User: I want to learn what makes an antibody Fv (VH plus VL) bind the (2Fe-2S) ferredoxin domain-containing protein from Anaerotruncus. The surface the binder covers is mostly one face of a helix, flanked by loops and the edge of a strand. Here are the sequences, numbered sequentially along each chain.
Target: MKVLICIGSACHVNGSYRVRERFAELVRQNHLEDRVQLGSSICLGHCDQGVSIQVDGRLITGVTPENAESVFENHILKEAG
Starting Fv: VH: QVQLQQSGPEDVKPGASVKISCKASGYSITSGSYVWNWVKQSPGKGLEWLAHILGTGTTYYNPSLKSRATLTVDKSSSTVYLELRSLTSEDSSVYYCARSDSSTEVGGMDYWGQGTTVTVSS VL: DIVMTQTPSSLPVSLGDQASISCRSSQSVRFDEDNTFLEWYLQKPGQSPKLLIYKASNRLSGVPDRFSGSGSGTDFTLKISRVEAEDLGIYYCFQVLEYPFTFGAGTKLELK

Here is the predicted structure of the unmutated complex.
């Protein structure tokens, strides 16, 4: 499973670096290092709705540091588990 | 091709405010991936990054501005504004606007305005 | 704030020389294995700054290949293999990892 997090300046102002940090912690806590690969992407034009991520190419918008754990559980942990 | 045209020079007194414009042309500036930066250059000093703004109005300001600055975007005129309040002689500088594009791998300030000179004198 | 320290402050050269400009950050500006948020800008006399290098080592389109950026973490170098007259001016490194974003103080590349 490949999870790409937008790292452009527009996503940075919306907290993308904090989202990535939280996802990295959750991958470790759930022992998913071998199954989930975190990477980076450019902005795809959805930066005005919070942080954009891609889970195996599926776009998820509106991610924030505050909802990162819920997004991880619903879209990453469920499919990896 | 993006072109950034800034408003002309300002000669103002201490305590006044100034509002500098930066008009973008050549591409649609309503893209959610564009970030509009302001950079200050004082005589004999280098560059200082001041702030940036998204088309949505989301901003981050350098604390060195001490809450004396406001960035705004007018999407209808493709113009970004920097307002500086309570000016002192330390604000006498050239002010640049610059665009970053988060939709490319570059991501840096690849287009710059010509600069606006602000002179604060009593 | 991340402090960017450039050396030297002035670098006198003859045309055709190799030039090397150093930039050191007070803390790492690496985001991940593929992304180090360090940029190099050139400001020629009377002009606005221009982006040369992004992500420590990538040349912006149109920048001659005599320019090369290297380094990671906290220590960075910009090299010019053969200085031309159009290369004269002030070079700035710039970090875009952590707010507020910060420039180095600049290195003036000038003729002897």
């Amino acid at each position: 499973m490949k999870v790409l997090i937008c790292i452009g300046s527009a996503c940075h102002v919306n907290g993308s670096y904090r989202v990535r940090e939280r996802f990295a912690e959750l991958v470790r806590q759930n022992h998913l290092e071998d199954r989930v690969q975190l990477g980076s992407s450019i902005c795809l034009g959805h930066c005005d709705q919070g942080v954009s991520i891609q889970v195996d190419g599926r776009l998820i918008t509106g991610v924030t540091p505050e909802n990162a754990e819920s997004v991880f559980e619903n879209h990453i942990l469920k499919e990896a588990g | 091709q993006v072109q950034l045209q800034q408003s002309g020079p300002e000669d103002v007194k201490p305590g006044a405010s100034v509002k500098i414009s930066c008009k973008a042309s050549g591409y649609s500036i309503t893209s959610g991936s564009y970030v509009w930066n302001w950079v200050k250059q004082s005589p004999g000093k280098g560059l200082e990054w001041l702030a940036h703004i998204l088309g949505t109005g989301t901003t981050y300001y350098n604390p060195s501005l001490k809450s004396r600055a406001t960035l705004t975007v007018d999407k209808s005129s493709s113009t970004v504004y920097l307002e500086l309040r309570s000016l002192t002689s330390e604000d006498s500088s050239v002010y640049y606007c610059a665009r970053s594009d988060s939709s490319t791998e570059v991501g840096g300030m690849d287009y710059w305005g010509q600069g606006t000179t602000v002179t604060v004198s009593s | 704030d991340i402090v960017m320290t450039q050396t030297p402050s002035s670098l006198p050269v003859s045309l055709g020389d190799q030039a090397s400009i150093s930039c050191r950050s007070s803390q790492s500006v690496r985001f991940d294995e593929d992304n180090t948020f360090l940029e190099w800008y050139l400001q020629k006399p009377g002009q606005s700054p221009k982006l040369l290098i992004y992500k420590a080592s990538n040349r912006l389109s149109g920048v001659p290949d005599r320019f090369s950026g290297s380094g990671s973490g906290t220590d960075f170098t910009l090299k010019i293999s053969r200085v031309e007259a159009e290369d004269l001016g002030i070079y700035y490194c710039f970090q875009v990892l952590e707010y507020p974003f910060t420039f180095g103080a600049g290195t003036k590349l000038e003729l002897k």
What does each side bring to the interface?

Advisor: No binding has been measured here: the structures and the outcomes alike are computed, so whether any of these designs truly binds is unknown. On the target, the helix offers Ser9, Ala10, His12, Val13, Ser16, Tyr17, Arg20 and Glu21. Beside it lie Ile7, Gly8, Ser40, Ile42, Cys43 and Asp48. VH Leu54 rests against target Ala10 and Val13, and VH Ser102 hydrogen-bonds around Ser9 and Ala10. VL Phe31 and Phe37 cover Ile7 and Tyr17, while VL Asp32 hydrogen-bonds to Ser40. This Fv is the first reference.

User: Take VH p.Leu54Phe / VL p.Phe31Glu, in CDR-H2 and CDR-L1. Does this pair undermine what the reference already does well against the target?

Advisor: Yes, it is predicted to undermine it badly, so the reference stays. VH Leu54 touches Ala10 and Val13; VL Phe31 lies on Ile7, Tyr17 and Arg20. The model finds no reliable placement for the candidate, so its new contacts are unknown. Glutamate gives up the aromatic surface of Phe31, a plausible cause, though the mutations are not separated.

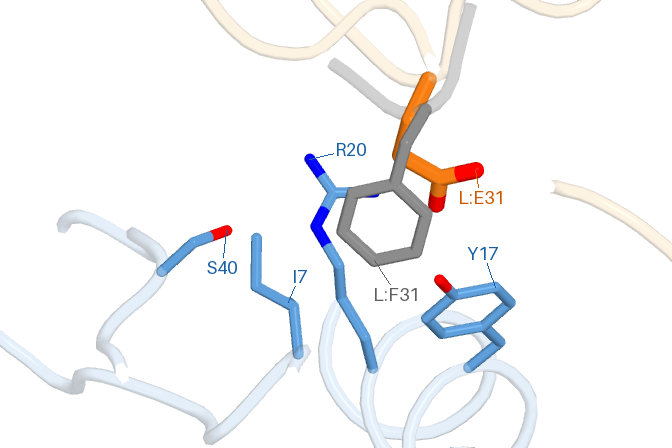
VL p.Phe31Glu laid onto the earlier pose, with the old side chain gray, the new one orange and target Ile7, Tyr17, Arg20 and Ser40 blue. Only one of the repeated predictions is pictured each time, with dashes for its possible hydrogen bonds; a bond that most other predictions lack is treated as absent in the text.

User: Report the expected binding outcome of VH p.Ser103Arg, in CDR-H3, relative to the reference.

Advisor: Likely improved, so this candidate becomes the reference. Ser103 only grazes target Ile42 and Cys43, whereas Arg103 settles against Cys43. VH Val35 also gains contact with Val13. The longer side chain probably helps by covering more of the target, and since the mutation is alone, the predicted gain belongs to it.

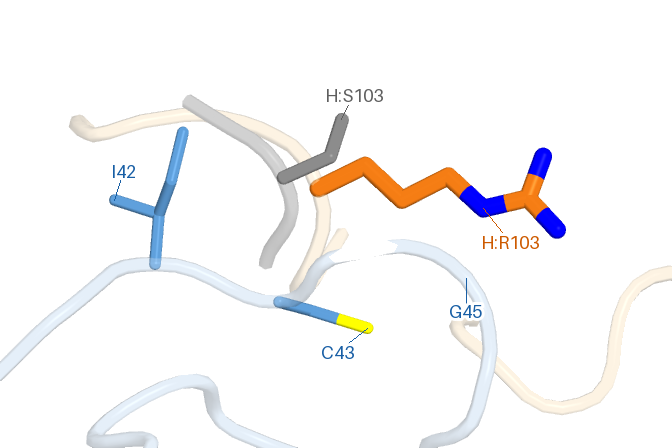
VH p.Ser103Arg, shown with target Ile42, Cys43 and Gly45.

User: So if I introduce VH p.Ser100Pro, also in CDR-H3, does binding go down?

Advisor: No, it is predicted to go up, and the proline is carried forward. Ser100 makes only slight contact with target Ser9; Pro100 sits firmly against it. VL Phe37 gains His12, although VL Glu98 now lies near the like-charged Glu21. VH Val35 loses Ala10, and Ser102 loses Gly8 and its side-chain hydrogen bond to the Ser9 backbone. Proline's rigidity may steady the loop enough to repay those losses.

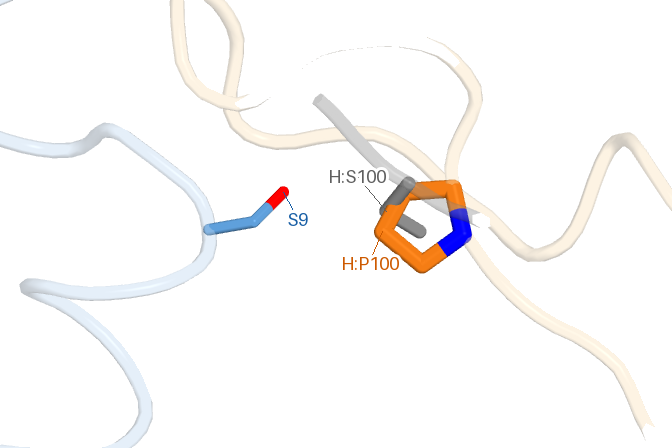
VH p.Ser100Pro, shown with target Ser9.

User: May I ask whether VH p.Leu54Ser / VL p.Phe31Leu / VL p.Tyr99Asn binds the target less or more avidly than the reference? The last of these is in CDR-L3.

Advisor: Much less avidly, by prediction; the reference stands. In it, VH Leu54 covers Ala10 and Val13, and VL Phe31 reaches Ile7, Ser16, Tyr17 and Arg20, with a backbone hydrogen bond to Arg20. VL Tyr99 merely brushes His12 and Val13. The candidate has no dependable pose. Two nonpolar anchors shrink at once, which may be the trouble, but no single mutation can be blamed.

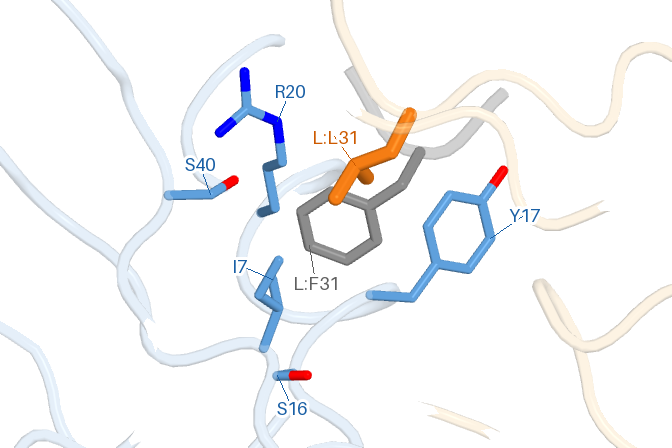
VL p.Phe31Leu, shown with target Ile7, Ser16, Tyr17, Arg20 and Ser40.

User: Does VH p.Arg103Thr / VL p.Phe31Gln / VL p.Asp32Tyr undermine what the reference does well?

Advisor: Yes, severely, according to the predictions, and the reference is kept. Arg103 now lies only lightly near target Ile42 and Leu44. VL Phe31 holds its broad patch around Tyr17, and VL Asp32 contacts Arg20 and hydrogen-bonds to Ser40. Again no trustworthy pose emerges. Replacing Asp32 removes a negative charge beside positive Arg20, one likely cost among three untested separately.

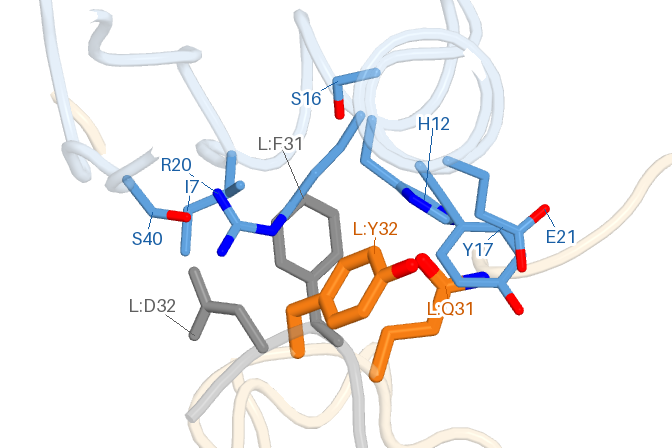
VL p.Asp32Tyr and VL p.Phe31Gln, shown with target Ile7, His12, Ser16, Tyr17, Arg20, Glu21 and Ser40.

User: Report the expected outcome of VH p.Glu105Ser / VL p.Arg30Leu / VL p.Val96Leu relative to the reference.

Advisor: Likely improved, and all three mutations enter the new reference. VH Glu105 lies against target Ile42; Ser105 makes only light contact with Ile7, Gly8, Ser9 and Ile42. VL residue 30 grazes Tyr17 before and after, and residue 96 keeps its backbone hydrogen bond to His12. Removing a charge from beside nonpolar Ile42 may help, but the share of each mutation is unknown.

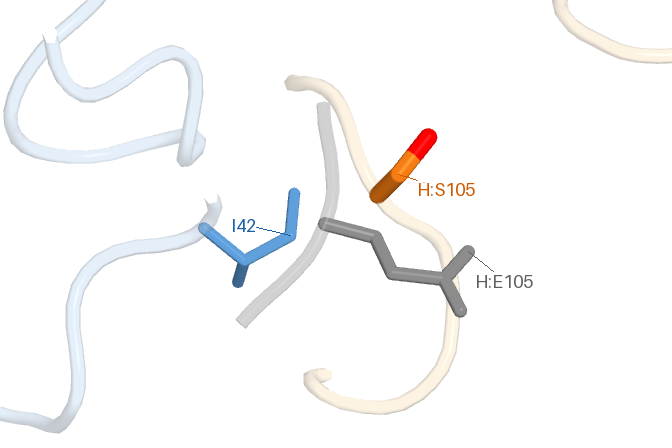
VH p.Glu105Ser, shown with target Ile42.

User: So if I introduce VH p.Thr56Ile / VL p.Glu98Ser / VL p.Phe101His, does binding go down?

Advisor: Yes, it is predicted to drop, and the reference remains. VH Thr56 touches target Asp48, but Ile56 has no lasting contact. VL Glu98 lies on Tyr17 despite its proximity to Glu21; Ser98 avoids the like charge but loses Tyr17. VL Phe101 covers His12, which His101 just grazes. The lost packing probably outweighs the relief of repulsion, with the three effects unresolved.

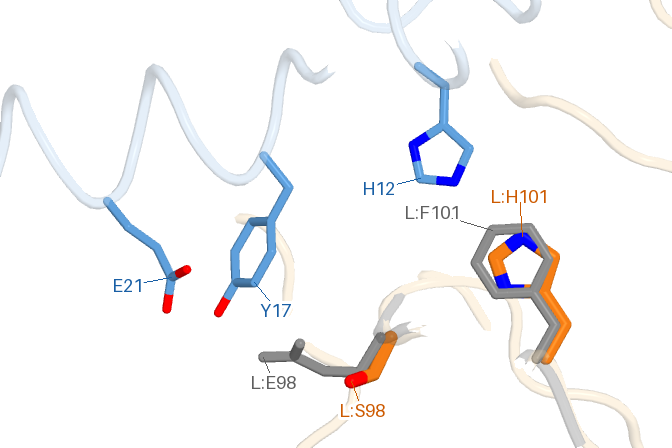
VL p.Glu98Ser and VL p.Phe101His, shown with target His12, Tyr17 and Glu21.

User: May I ask whether VH p.Ser31Asn / VH p.Pro100Gly / VL p.Asn35Ser binds less or more avidly than the reference?

Advisor: Far less avidly, the predictions say, so nothing is carried forward. VH residue 31 has no stable target contact either way. Gly100 only skims Ser9, where Pro100 rests solidly. VL Ser35 keeps the hydrogen bond to Ser40 but loses Asn35's contact with Ile7. VH Ser102 regains Gly8 and side-chain hydrogen bonds to the backbones of Ser9 and Ala10, while Thr56 loses Asp48. Glycine's flexibility may unsettle CDR-H3, though the mutations came together.

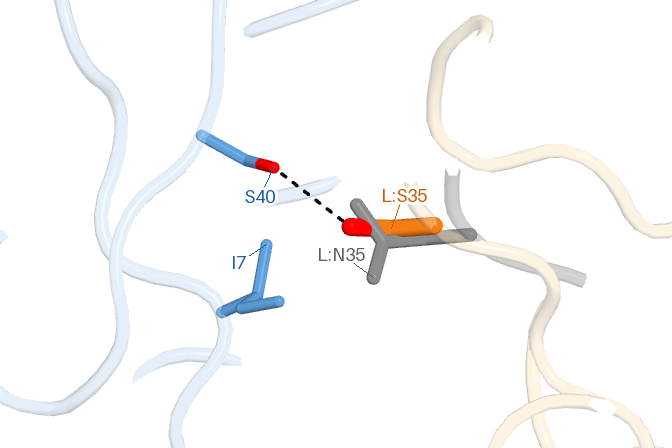
VL p.Asn35Ser, shown with target Ile7 and Ser40.

User: Does VL p.Leu97Phe, in CDR-L3, undermine what the reference does well?

Advisor: Yes, and the predicted loss is large; the reference is unchanged. Leu97 lies against target Tyr17. With phenylalanine there, the model no longer places the binder reliably. The larger ring probably fits poorly in that space. As the only mutation, it accounts for the whole predicted loss.

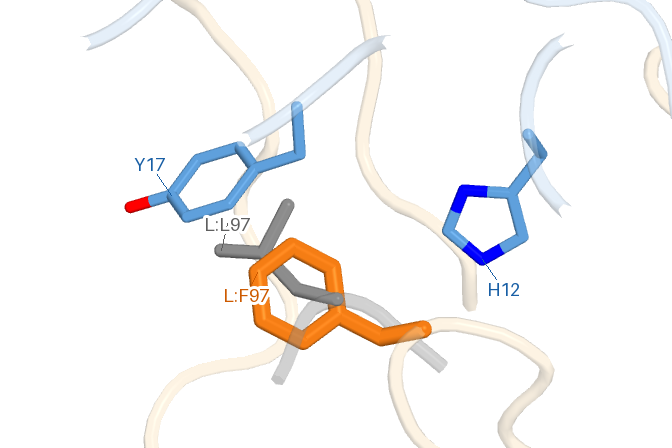
VL p.Leu97Phe, shown with target His12 and Tyr17.

User: Report the expected outcome of VH p.Thr59Ser / VH p.Gly107Thr, in CDR-H2 and CDR-H3.

Advisor: Likely improved relative to the reference, which this candidate replaces. The mutated positions hardly explain it: residue 59 has no stable target contact before or after, and residue 107 only grazes Ser9 in both. The gains are nearby, where the backbones of VH Ser102 and Arg103 form new hydrogen bonds to Ser9. Threonine is less flexible than glycine and may favor that loop shape, but Ser59's part is unknown.

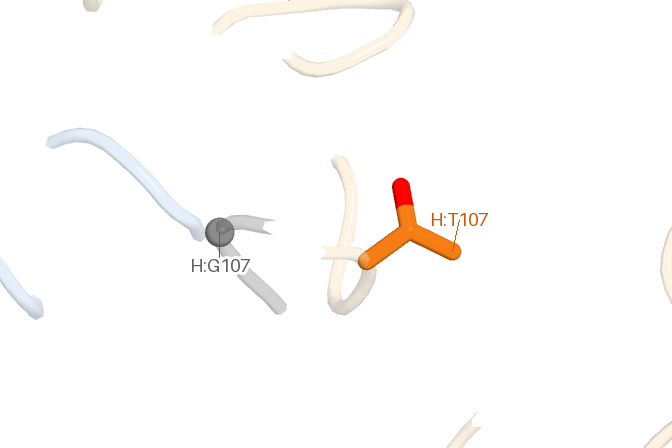
VH p.Gly107Thr, with the old binder laid onto the new pose; no target residue is close enough to be drawn.

User: So if I introduce VH p.Val106Arg / VL p.Phe31Trp, does binding go down?

Advisor: No, it is predicted to hold about steady, and the reference is retained. Arg106 still lies against target Ile7 and Ile42, as Val106 does. VL Trp31 keeps Ile7, Tyr17, Arg20 and the backbone hydrogen bond to Arg20, adds Ile5 and Ser40, and gives up Ser16. Elsewhere, VL Asp32 loses its hydrogen bond to Ser40 and Phe101 loses His12. Tryptophan preserves an aromatic surface, so gains and losses may roughly cancel.

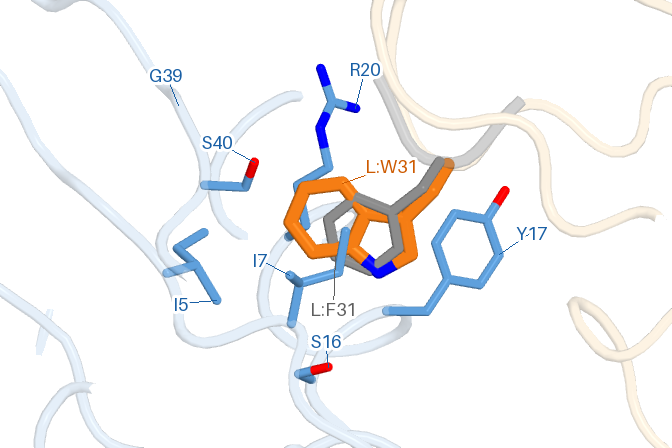
VL p.Phe31Trp, shown with target Ile5, Ile7, Ser16, Tyr17, Arg20, Gly39 and Ser40.

User: May I ask whether VH p.Pro100Tyr / VL p.Leu97Phe binds less or more avidly than the reference?

Advisor: Much less avidly, as modelled, so the reference stays. It has Pro100 against target Ser9 and VL Leu97 against Tyr17; the candidate has no reliable pose. Phe97 alone already brings a large predicted loss, probably through its size, so this result says little about Tyr100.

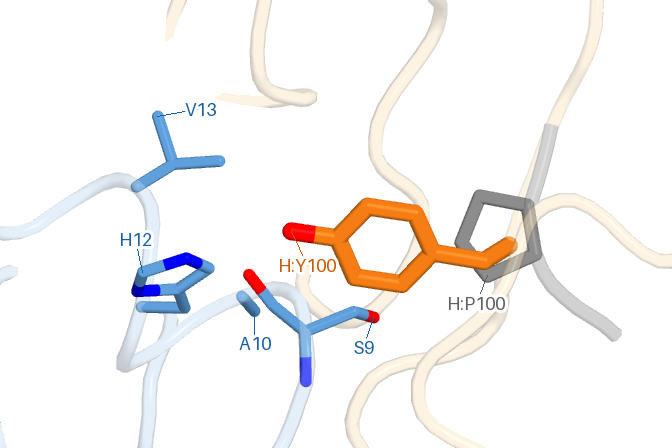
VH p.Pro100Tyr laid onto the earlier pose, shown with target Ser9, Ala10, His12 and Val13.

User: Does VH p.Arg103Glu / VL p.Phe37Ile undermine what the reference does well?

Advisor: Yes, it is expected to weaken binding, and the reference holds. Glu103 preserves the backbone hydrogen bonds to target Ser9 and Ala10, which do not depend on the side chain's identity. VL Phe37 covers Ile7 and His12, but Ile37 keeps no stable contact. VH Ser33 gains Asp48. Loss of the aromatic ring at 37 is the clearer deficit, though the charge reversal at 103 may contribute.

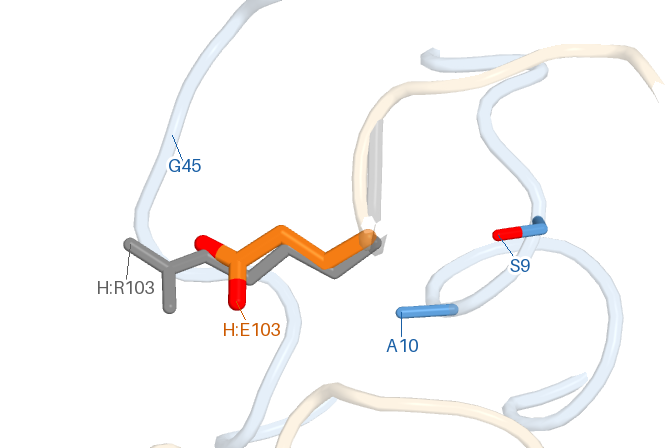
VH p.Arg103Glu, shown with target Ser9, Ala10 and Gly45.

User: Report the expected outcome of VH p.Tyr60Trp / VL p.Leu97Gln relative to the reference.

Advisor: Likely impaired, and heavily; the reference is not replaced. VH Tyr60 touches target Val13, whereas Trp60 has no lasting contact. VL Gln97 still lies on Tyr17, but VL Phe31 loses its backbone hydrogen bond to Arg20. Glu98 also moves away from Glu21, which does not rescue the candidate. Polar glutamine may suit the Tyr17 surface less well than leucine, but the two mutations are not separated.

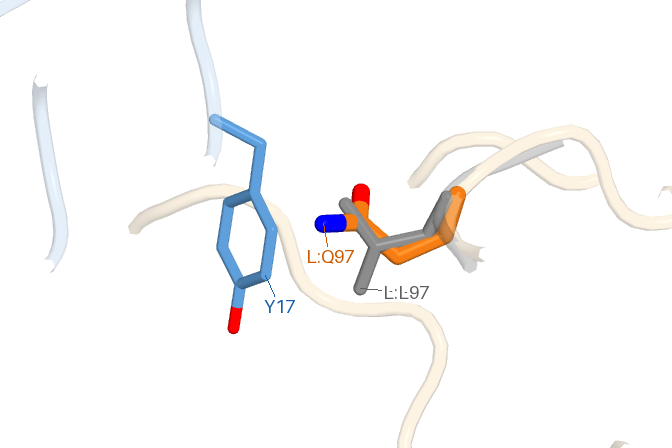
VL p.Leu97Gln, shown with target Tyr17.

User: So if I introduce VH p.Arg103Gln / VH p.Val106Leu / VH p.Thr107Gln, does binding go down?

Advisor: Yes, a steep drop is predicted, and the reference is kept. Gln103 loses the backbone hydrogen bonds to Ser9 and Ala10. Leu106 forms backbone hydrogen bonds with Ser9 and keeps Ile42, but loses Ile7. Gln107's side chain hydrogen-bonds to the Ile7 backbone, and VL Leu97 gains a backbone hydrogen bond to His12. Meanwhile Pro100 and Ser102 lose their Ser9 contacts. CDR-H3 appears to settle differently, perhaps because the longer side chains at 106 and 107 disturb it; no one mutation is isolated.

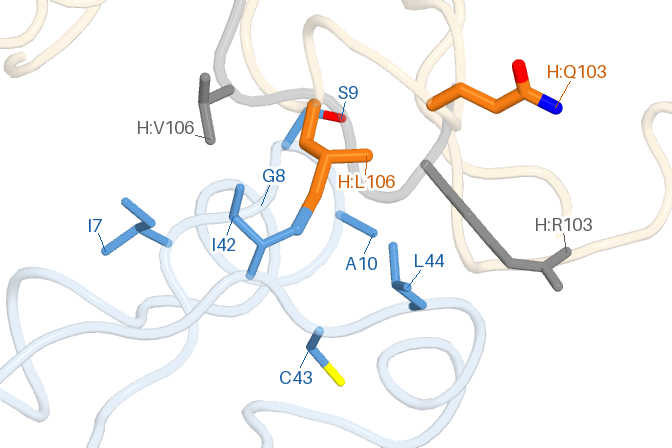
VH p.Val106Leu and VH p.Arg103Gln, shown with target Ile7, Gly8, Ser9, Ala10, Ile42, Cys43 and Leu44.

User: May I ask whether VL p.Leu97Ile binds less or more avidly than the reference?

Advisor: About equally avidly, by prediction, so the reference keeps its leucine. Both side chains rest against target Tyr17. They are nonpolar and equal in size, which probably explains the similar result.

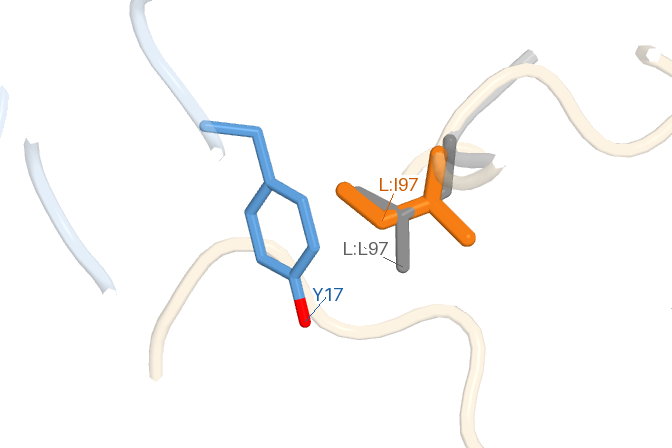
VL p.Leu97Ile, shown with target Tyr17.

User: Does VH p.Thr56Ser / VH p.Ser105Asp / VL p.Tyr99Asp undermine what the reference does well?

Advisor: Yes, the predictions show it weakening binding, and the reference stands. Ser56 only skims target Asp48. Ser105 has a backbone hydrogen bond with Ser9; Asp105 lies on Ile42 instead. VL Tyr99's light touch on His12 and Val13 disappears. VH Thr58 loses Val13, and Ser102 and Arg103 lose backbone hydrogen bonds to Ser9. A charge beside nonpolar Ile42 may be unfavorable, but the three mutations share the result.

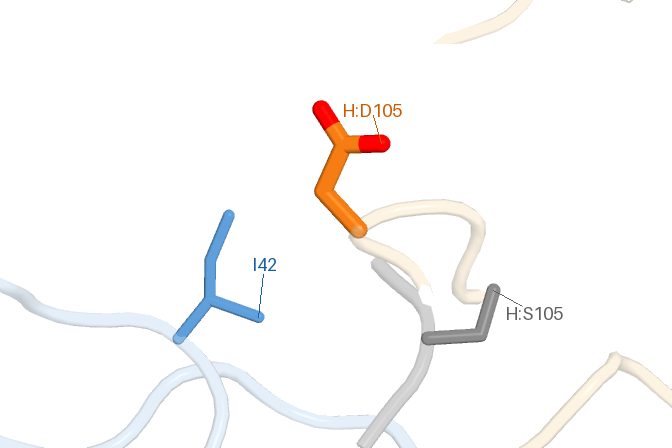
VH p.Ser105Asp, shown with target Ile42.

User: Which design comes out best overall, and what does it carry?

Advisor: The reference that stands now, which is predicted to be far better than the starting Fv. It carries VH p.Thr59Ser / p.Ser100Pro / p.Ser103Arg / p.Glu105Ser / p.Gly107Thr and VL p.Arg30Leu / p.Val96Leu.
Final Fv: VH: QVQLQQSGPEDVKPGASVKISCKASGYSITSGSYVWNWVKQSPGKGLEWLAHILGTGTSYYNPSLKSRATLTVDKSSSTVYLELRSLTSEDSSVYYCARPDSRTSVTGMDYWGQGTTVTVSS VL: DIVMTQTPSSLPVSLGDQASISCRSSQSVLFDEDNTFLEWYLQKPGQSPKLLIYKASNRLSGVPDRFSGSGSGTDFTLKISRVEAEDLGIYYCFQLLEYPFTFGAGTKLELK

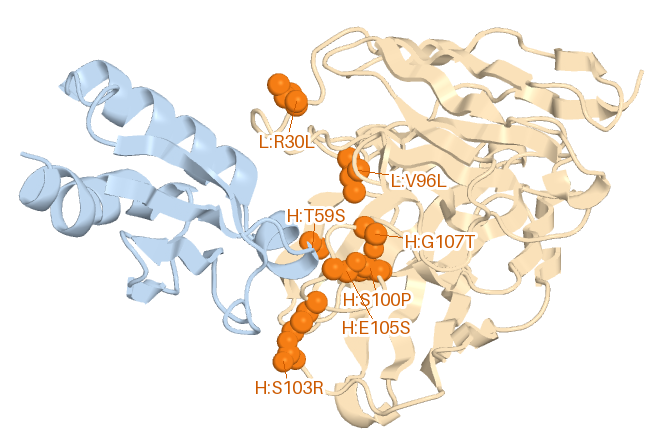
The whole final complex, with the target pale blue, the binder pale orange and the side chains that differ from the start as orange spheres.

User: So what does this target want from a binder?

Advisor: The predictions favor an aromatic residue at VL 31, over target Ile7, Tyr17 and Arg20. Phenylalanine serves, and tryptophan holds level alongside another mutation; glutamate, leucine and glutamine appear only in candidates that fall far behind, never alone. VL 97 wants a mid-sized nonpolar side chain against Tyr17: leucine and isoleucine are comparable, while phenylalanine alone is very costly. Keeping VL Phe37 on Ile7 and His12, and Asp32 and Asn35 near Ser40, also looks prudent.

On VH, Leu54 and Tyr60 suit nonpolar Val13, and Thr56 suits Asp48; their replacements appear only in weaker, mixed candidates. In CDR-H3, proline at 100 and arginine at 103 each improve on serine by themselves. Position 105 seems better with small, uncharged serine than with an acid beside Ile42, and threonine at 107 looks helpful, but neither effect is isolated. Above all, the predictions favor a CDR-H3 that keeps its backbone hydrogen bonds to Ser9, and caution against oversized side chains at VL 97 or the loss of aromatic cover over Tyr17.